# Reading a minibinder's interface with a TPM domain

The starting design is an 80-residue minibinder that lays its third strand along a strand of the target, a TPM domain-containing protein from Bacteroidota. All the structures and outcomes here come from a structural model, so they are plausible predictions that no experiment has checked.

Target sequence: MANSLAQDRFPCINALRVESSIASAEKQTSGELRVHIDMNCRGDVMDRVAGLFTALSMHKTEARNGVLIYLAIKDRKFAVIGDGGINEKVQDEFWQSTYDAALPHFKSEDFSTGLCSAIETCGKALSEHFPYCEDDVNELDNGISWGL

Starting binder: VKFKFKLDDDDDEKFKAKFRNLSPNIKLLDAGAEAKEDEDGNVTAVLYWARAIYKDGDDDDEENRWEIWIIFYFPASKKQ

Predicted structure:
């Protein structure tokens, strides 16, 4: 049901493909991975992304291992925000690899591939440092938040 | 101290170190930190942020220029 509204507002995004990528990444880790997609970024990017991070409760995991990927399609803005548990464990160059994986696709207007590439890069880092726990009860709504 | 959100010297160097070997595709523009407070005014987190331009090769196409952000959510040090 929510997909049809998102499809109307974001026809350039293959939501099922991105949702599958998030689900696949989260199956390998106890970390939380979410994606928020805006057409335009309302206001300052830092304020928008920080507000979304807290509104989605990404900062409330026990291991401090939440990651939010943010895309504003028309404003050409991309952001990744990670909690302290991740920031202490990943290599300094990790965040740059996320951008190098995604941005060439964004510049070609292939937003779905760019998002999936970023998700995969983040997911690999999450699975390395926060491996999946079988006791995790994770009832996700597939991890996409839409800026309607 | 000169301002209220002065970064801890160790945290400043840890954050700056993430950009020492910056990918040639990424041009850093600026960076900073922001304290987050609860309703009682207690600092609960510090967000370190960096803003950059993604620059693919030597070409700088203003119509296809992407702005990228790295934001790190650091829990505040407990003060006693």
């Amino acid at each position: 049901m929510a997909n049809s509204l998102a499809q109307d507002r974001f026809p350039c995004i293959n939501a099922l493909r991105v949702e599958s990528s998030i689900a696949s990444a989260e199956k390998q880790t106890s970390g939380e991975l979410r994606v928020h997609i805006d057409m335009n970024c309302r206001g300052d990017v830092m304020d928008r992304v920080a507000g979304l991070f807290t509104a989605l409760s990404m900062h409330k995991t026990e291991a401090r291992n939440g990651v939010l990927i943010y895309l504003a399609i028309k404003d050409r803005k991309f952001a990744v925000i990670g909690d302290g548990g991740i920031n202490e464990k990943v290599q300094d160059e990790f965040w740059q690899s996320t951008y190098d994986a995604a941005l060439p696709h964004f510049k070609s207007e292939d937003f779905s591939t760019g998002l999936c590439s970023a998700i995969e890069t983040c997911g690999k880092a999450l699975s390395e440092h926060f491996p999946y726990c079988e006791d995790d009860v994770n009832e996700l709504d597939n991890g996409i938040s839409w800026g309607l | 101290v000169k301002f209220k959100f002065k970064l801890d010297d160790d945290d400043d160097e840890k954050f700056k170190a993430k950009f020492r070997n910056l990918s040639p595709n990424i041009k850093l523009l600026d960076a900073g930190a922001e304290a987050k407070e609860d309703e009682d005014g207690n600092v609960t987190a510090v967000l370190y942020w960096a803003r950059a331009i993604y620059k693919d090769g030597d070409d700088d196409d203003e119509e296809n220029r992407w702005e990228i952000w790295i934001i790190f959510y650091f829990p505040a040090s407990k003060k006693q």

Binder residues E67, W69, I71 and Y73 form backbone hydrogen bonds along the target from R76 to G84. On one face of this shared sheet, the binder's W66, I68 and I70 meet the target helix carrying W95, Y99 and L103. On the other, its W69, I71 and Y73 meet the helix running from target V45 to T54. Each variant is compared with the parent sequence, the best design up to that point.

1. What does L22Q/K36F/W66V do to the starting design? The modelled interaction gets weaker. The binder's W66 fills a largely hydrophobic pocket involving target L71, F78, L103, F106 and F111, whereas valine reaches only target L103 and K107. The new Q22 lies against target Q96, and F36 against target M46 and A50. The vacated pocket is the likeliest cost, though the mutations come together.

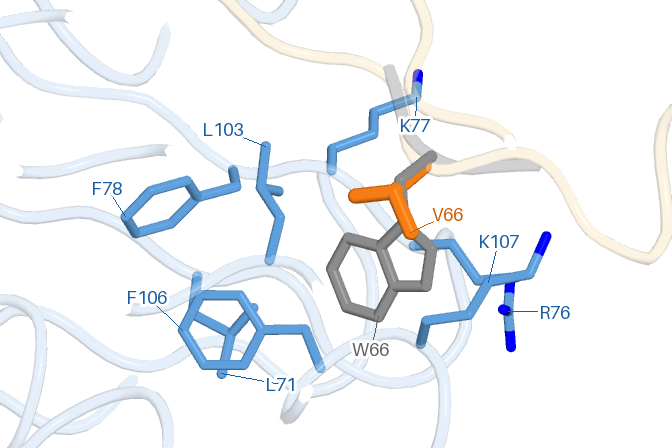
W66V near target F78, L103 and F106, with the old side chain in gray, the new one in orange and target residues in blue. Dashes in these pictures mark polar contacts in a single prediction; the discussion ignores those that don't recur across predictions.

2. How does F72Q/F74Y fare, near the far end of the third strand? It strengthens the modelled interaction and becomes the parent sequence. Binder Q72 keeps the contact with target N87 and adds target W95. Y74 settles against target G84 and N87, where phenylalanine had no steady partner. More polar side chains may suit this partly polar patch, although either mutation could be responsible. The gain comes despite binder K18 losing its salt bridge to target D92.

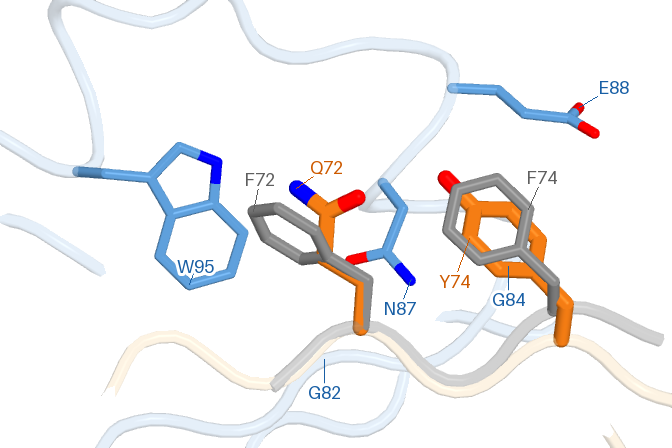
F72Q and F74Y beside target G84, N87 and W95.

3. What happens with W66Y/W69V/Y73E? The modelled interaction is essentially unchanged, and the parent stays. Binder Y66 reaches less of the pocket but keeps target L103 and F106, hydrogen bonding to the latter's backbone. V69 loses target M46 and A79 while preserving the strand pairing. E73 gives up target T54, H59 and I81 and forms a salt bridge with target R64, close to the like charge of target D83. The new polar contacts may offset the lost packing.

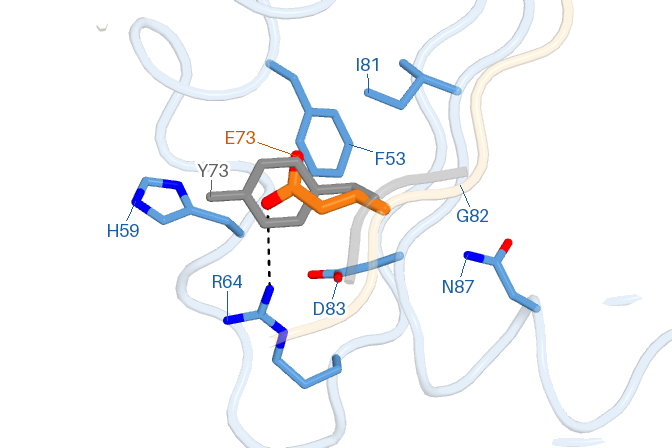
Y73E among target F53, R64 and D83.

4. And if the combination is S23N/W66D/Y73E? The modelled interaction becomes far weaker, and the model finds no reliable placement for the binder. There are therefore no new contacts to interpret. Since Y73E was tolerated in the previous variant, suspicion falls on W66D, which offers a small charged group to a hydrophobic pocket. S23N, at a loop position facing target Q96, may also contribute.

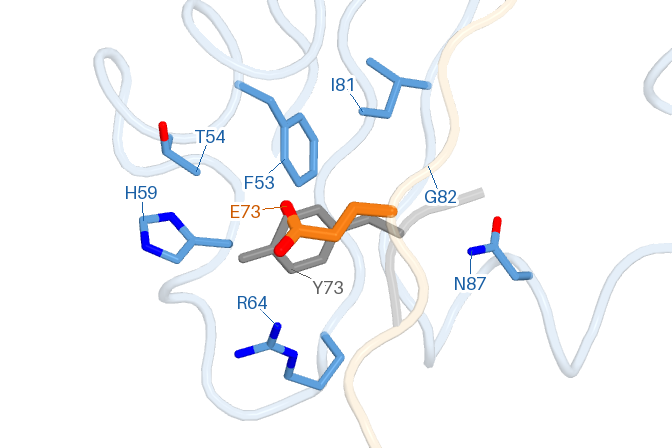
Y73E near target F53, H59 and R64, with the variant laid onto the earlier design's pose.

5. Does N64D/P75K, at the two ends of the third strand, make a difference? Hardly any: the modelled interaction holds level and the parent is kept. Binder D64 loses asparagine's hydrogen bonds with target K107 and only grazes that residue, but binder D56 gains a salt bridge to it. K75 rests against target R64 as proline did, now bringing two positive charges together with no evident net cost.

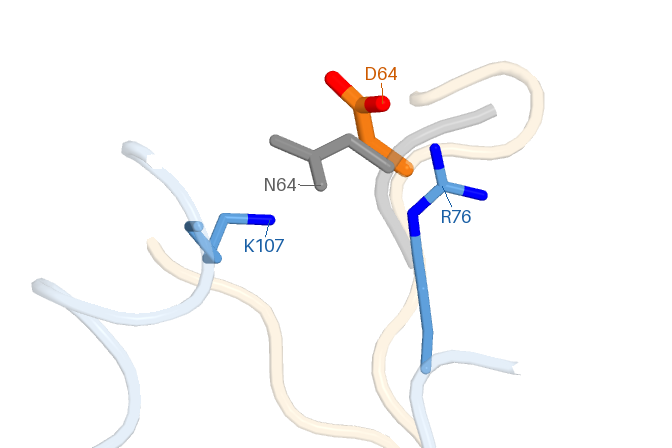
N64D next to target R76 and K107.

6. What comes of F15V/Y73H/P75K? The modelled interaction gets stronger, making this the new parent sequence. Binder H73 drops tyrosine's contacts with target T54 and H59, keeps target F53 and I81, and adds a hydrogen bond to target D83. A compact polar ring plausibly suits this mixed site. Position 15 has no steady target contact before or after, and K75 again lies against target R64. Histidine is an attractive explanation, but no variant tests it alone.

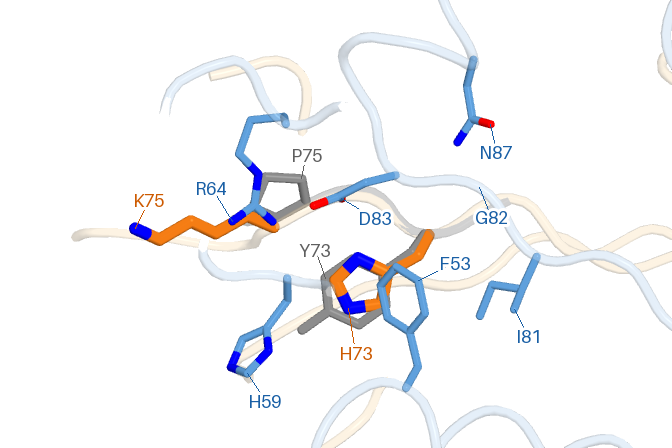
Y73H and P75K near target F53, R64 and D83.

7. How does the new parent respond to the aromatic swaps F5Y/W49Y/W69F? Its modelled interaction stays about as strong, so they are not carried forward. Binder Y49 covers target M46 as tryptophan did. F69 loses target M46, picks up target K77 and keeps its backbone bonds, while position 5 stays out of the interface. Smaller rings appear sufficient here.

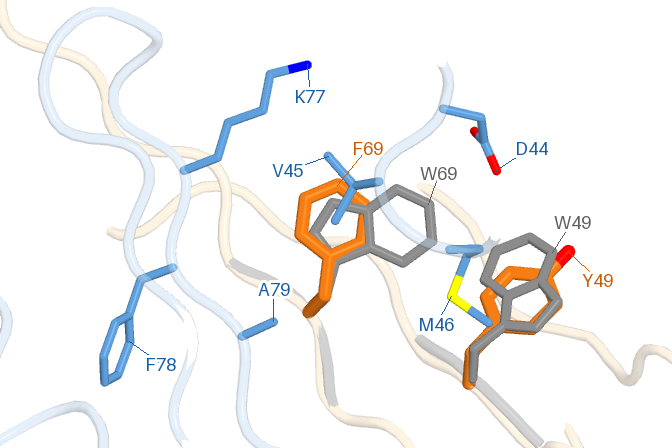
W69F and W49Y around target V45, M46, K77 and A79.

8. What about D56R/E63L/W69Y? Little changes in the modelled interaction, and the parent remains. Binder Y69 sits on target V45, K77 and A79, much like phenylalanine. L63 retains the hydrogen bond to target R76, which uses the binder's backbone and so needs no particular side chain. R56 loses aspartate's contact with target K107 and merely brushes target P104.

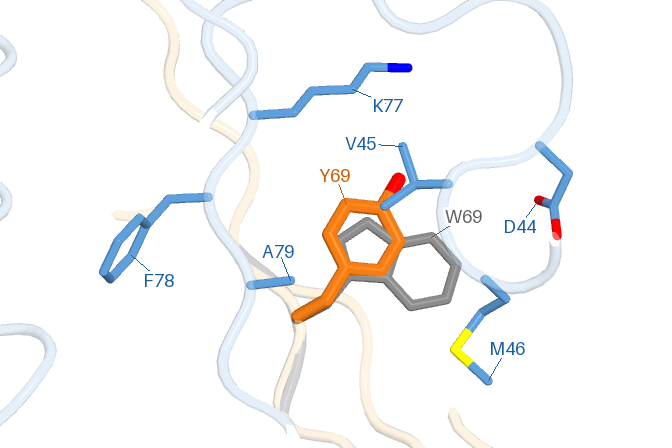
W69Y beside target V45, K77 and A79.

9. Where does W49Y/R65E/W69F land? Level with the parent in modelled strength, so it is set aside. Binder Y49 again contacts target M46, and F69 keeps target V45, A79 and the strand pairing. Position 65 only skims target R76 with either charge, which may explain why the reversal matters so little. New salt bridges, from binder K2 to target D47 and binder E67 to target K77, bring no net gain.

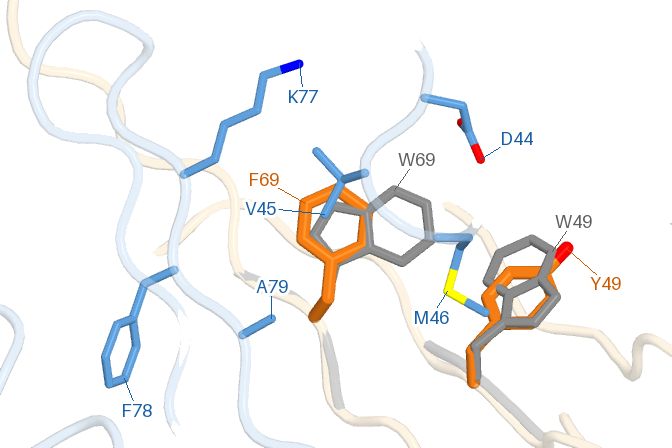
W69F and W49Y near target V45, M46 and A79.

10. What is the effect of E63P/I71N? The modelled interaction weakens sharply. Binder P63 keeps the backbone bond to target R76, so the larger change is at 71. Isoleucine nestles among target M46, V49 and I81 while its backbone pairs with target V80 and G82. Asparagine loses target M46, V49 and that regular pairing, instead hydrogen bonding to target N87 and the backbone of target G82. A polar group in this hydrophobic spot probably unsettles the shared sheet.

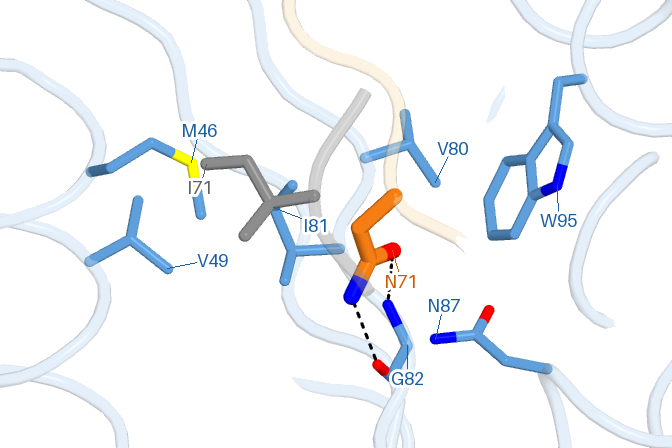
I71N among target M46, V49, I81 and N87.

11. How do the loop mutations K2L/N25L/N64I play out? They leave the modelled interaction far weaker, and the binder shifts on the target. Binder I64 touches target R76 but loses asparagine's hydrogen bonds to target R76 and K107. L25 loses a faint contact with target D100, and position 2 still has no steady partner. Hydrophobic residues may be poorly suited to these loops, but the contacts don't fully explain the drop: N64D also gave up hydrogen bonds and was tolerated.

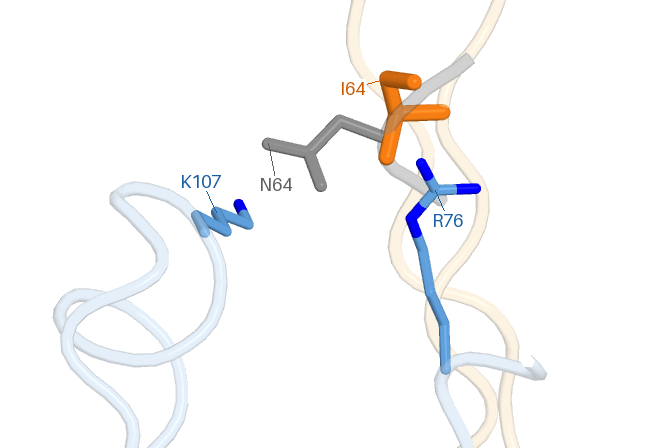
N64I beside target R76 and K107.

12. What follows from placing phenylalanines with Y54F/E67F/Y74F? A much weaker modelled interaction, with the binder in a different pose. Binder F74 now occupies the pocket that W66 filled, and F67 no longer pairs with target R76 and F78. F54 lacks the hydroxyl that bonded to target D100 and ends up against target T54. Losing that bond could help release the original pose, but the rearrangement prevents blaming any one mutation.

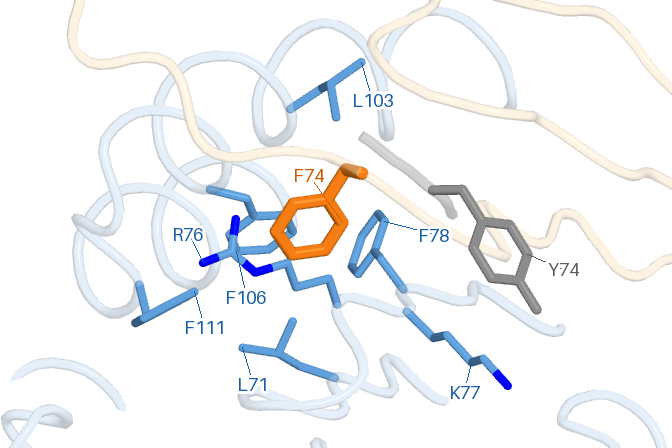
Y74F near target L71, F78, F106 and F111, with the old binder laid onto the new pose.

13. What does S23K/I68E/Y74N bring? The modelled interaction falls off steeply. Binder I68 lies on target F78, Y99 and L103, and glutamate keeps only target Y99. Placing a charge on this hydrophobic surface is the probable cause. N74 also trades ring packing on target G84 and N87 for a hydrogen bond to the latter. Neither that bond nor a new salt bridge from binder K23 to target D100 makes up the loss.

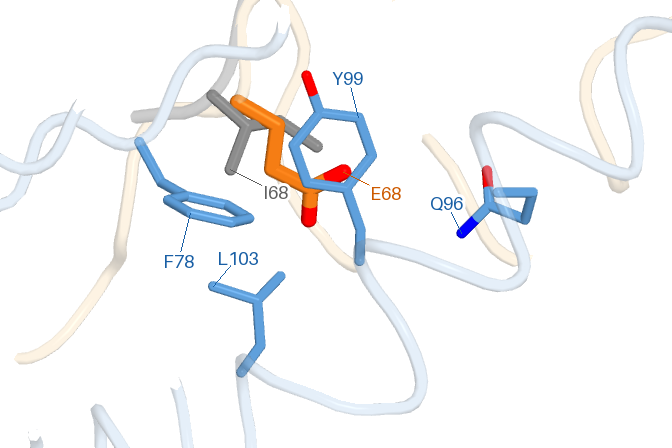
I68E beside target F78, Y99 and L103.

14. Does K2G/F5M, near the binder's N-terminus, matter? The modelled interaction is about the same, and the parent stands. Neither loop position contacts the target steadily before or after the mutations, which fits the lack of effect.

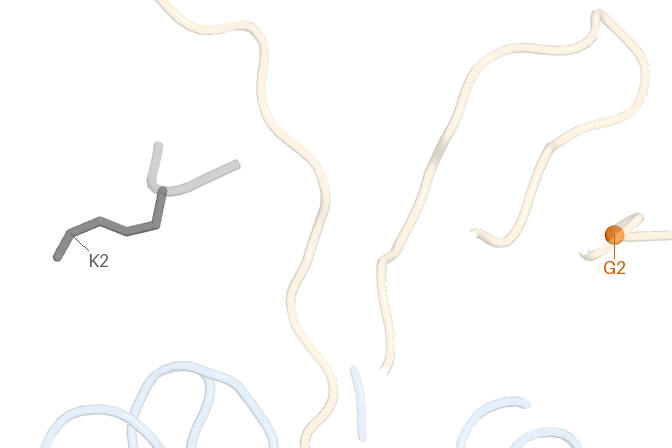
K2G, with the old binder laid onto the new pose and no target residue close enough to draw.

15. How does L47A/I68L/Y74K compare? Here the modelled interaction gets weaker. Binder L68 keeps isoleucine's contacts with target F78, Y99 and L103, so the other mutations are likelier causes. A47 is too short to cover target M46 and A50 as leucine did. K74 loses the ring's packing on target G84 and N87 and only skirts target G84 and R64.

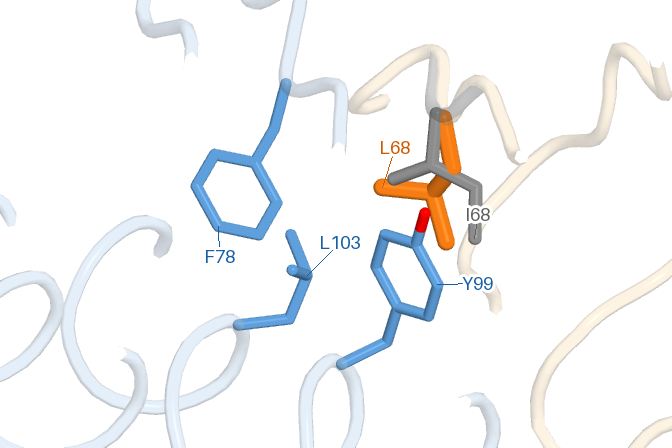
I68L against target F78, Y99 and L103.

16. What is the result of K2N/L47F/E67Y? There is no appreciable shift in the modelled interaction, so the parent is retained. Binder F47 covers target M46 and A50 and also reaches target I81, suggesting room for a larger hydrophobic group. Y67 loses the side-chain contact with target K77 but keeps the backbone pairing with target R76 and F78. Binder N2 makes no steady contact.

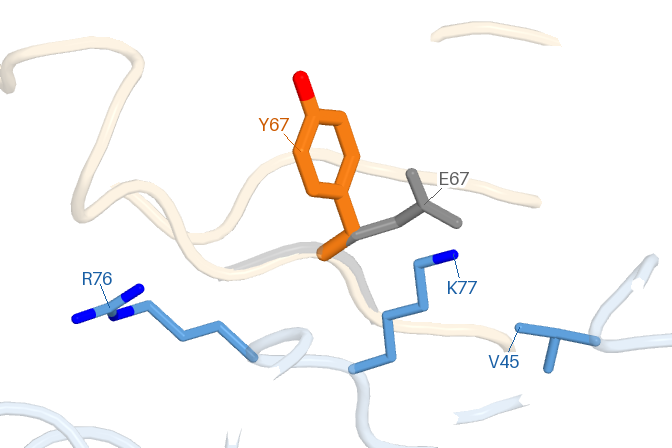
E67Y near target V45, R76 and K77.

17. What if Q72F/H73Y/K75P restores three starting residues? The modelled interaction weakens. Binder F72 contacts target N87 and W95 just as glutamine did, and P75 still meets target R64. Y73 regains target T54 and H59 but loses the hydrogen bond to target D83 and the backbone bond to target N87. This supports the parent's three residues as a group, and hints that polar bonds count for more here than extra bulk.

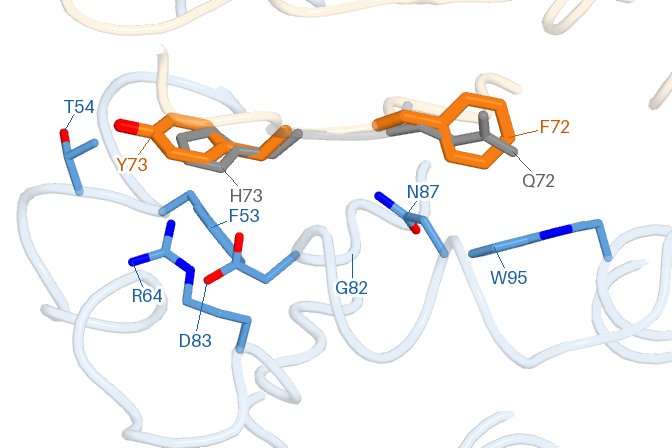
H73Y and Q72F near target F53, T54, D83, N87 and W95.

The best design overall is variant 6, which carries F15V/F72Q/Y73H/F74Y/P75K relative to the start. Its interface is confidently modelled, and its predicted interaction is stronger than the starting design's.

Final binder: VKFKFKLDDDDDEKVKAKFRNLSPNIKLLDAGAEAKEDEDGNVTAVLYWARAIYKDGDDDDEENRWEIWIIQHYKASKKQ

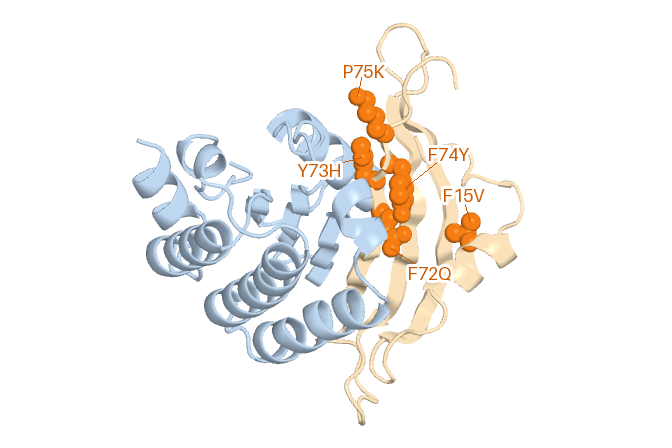
The final complex, with the target in pale blue, the binder in pale orange and side chains that differ from the start as orange spheres.

So what does this target want? The predictions favor a binder strand paired with target R76 through G84 and anchored by hydrophobic side chains. Binder position 66 suits an aromatic ring, tryptophan or tyrosine, in the pocket by target L103 and F106. Position 68 suits an aliphatic group such as isoleucine on target F78, Y99 and L103, and position 71 suits isoleucine against target M46, V49 and I81. From the neighboring strand, leucine or phenylalanine at binder 47 covers target M46 and A50, while binder Y54 hydrogen bonds to target D100.

Toward target D83 and N87, the predictions favor more polar residues, with binder Q72, H73 and Y74 the best combination seen. Binder positions 49, 65 and 69 accept the substitutions tried, provided the strand stays paired. The changes to avoid, all judged from combined mutations, are small or charged residues at 66, a charge at 68, a polar group at 71, alanine at 47 and loss of the tyrosines at 54 and 74. Hydrophobic replacements for the loop asparagines at 25 and 64 also call for caution, and extra salt bridges around the rim are not predicted to make up for a disrupted hydrophobic core.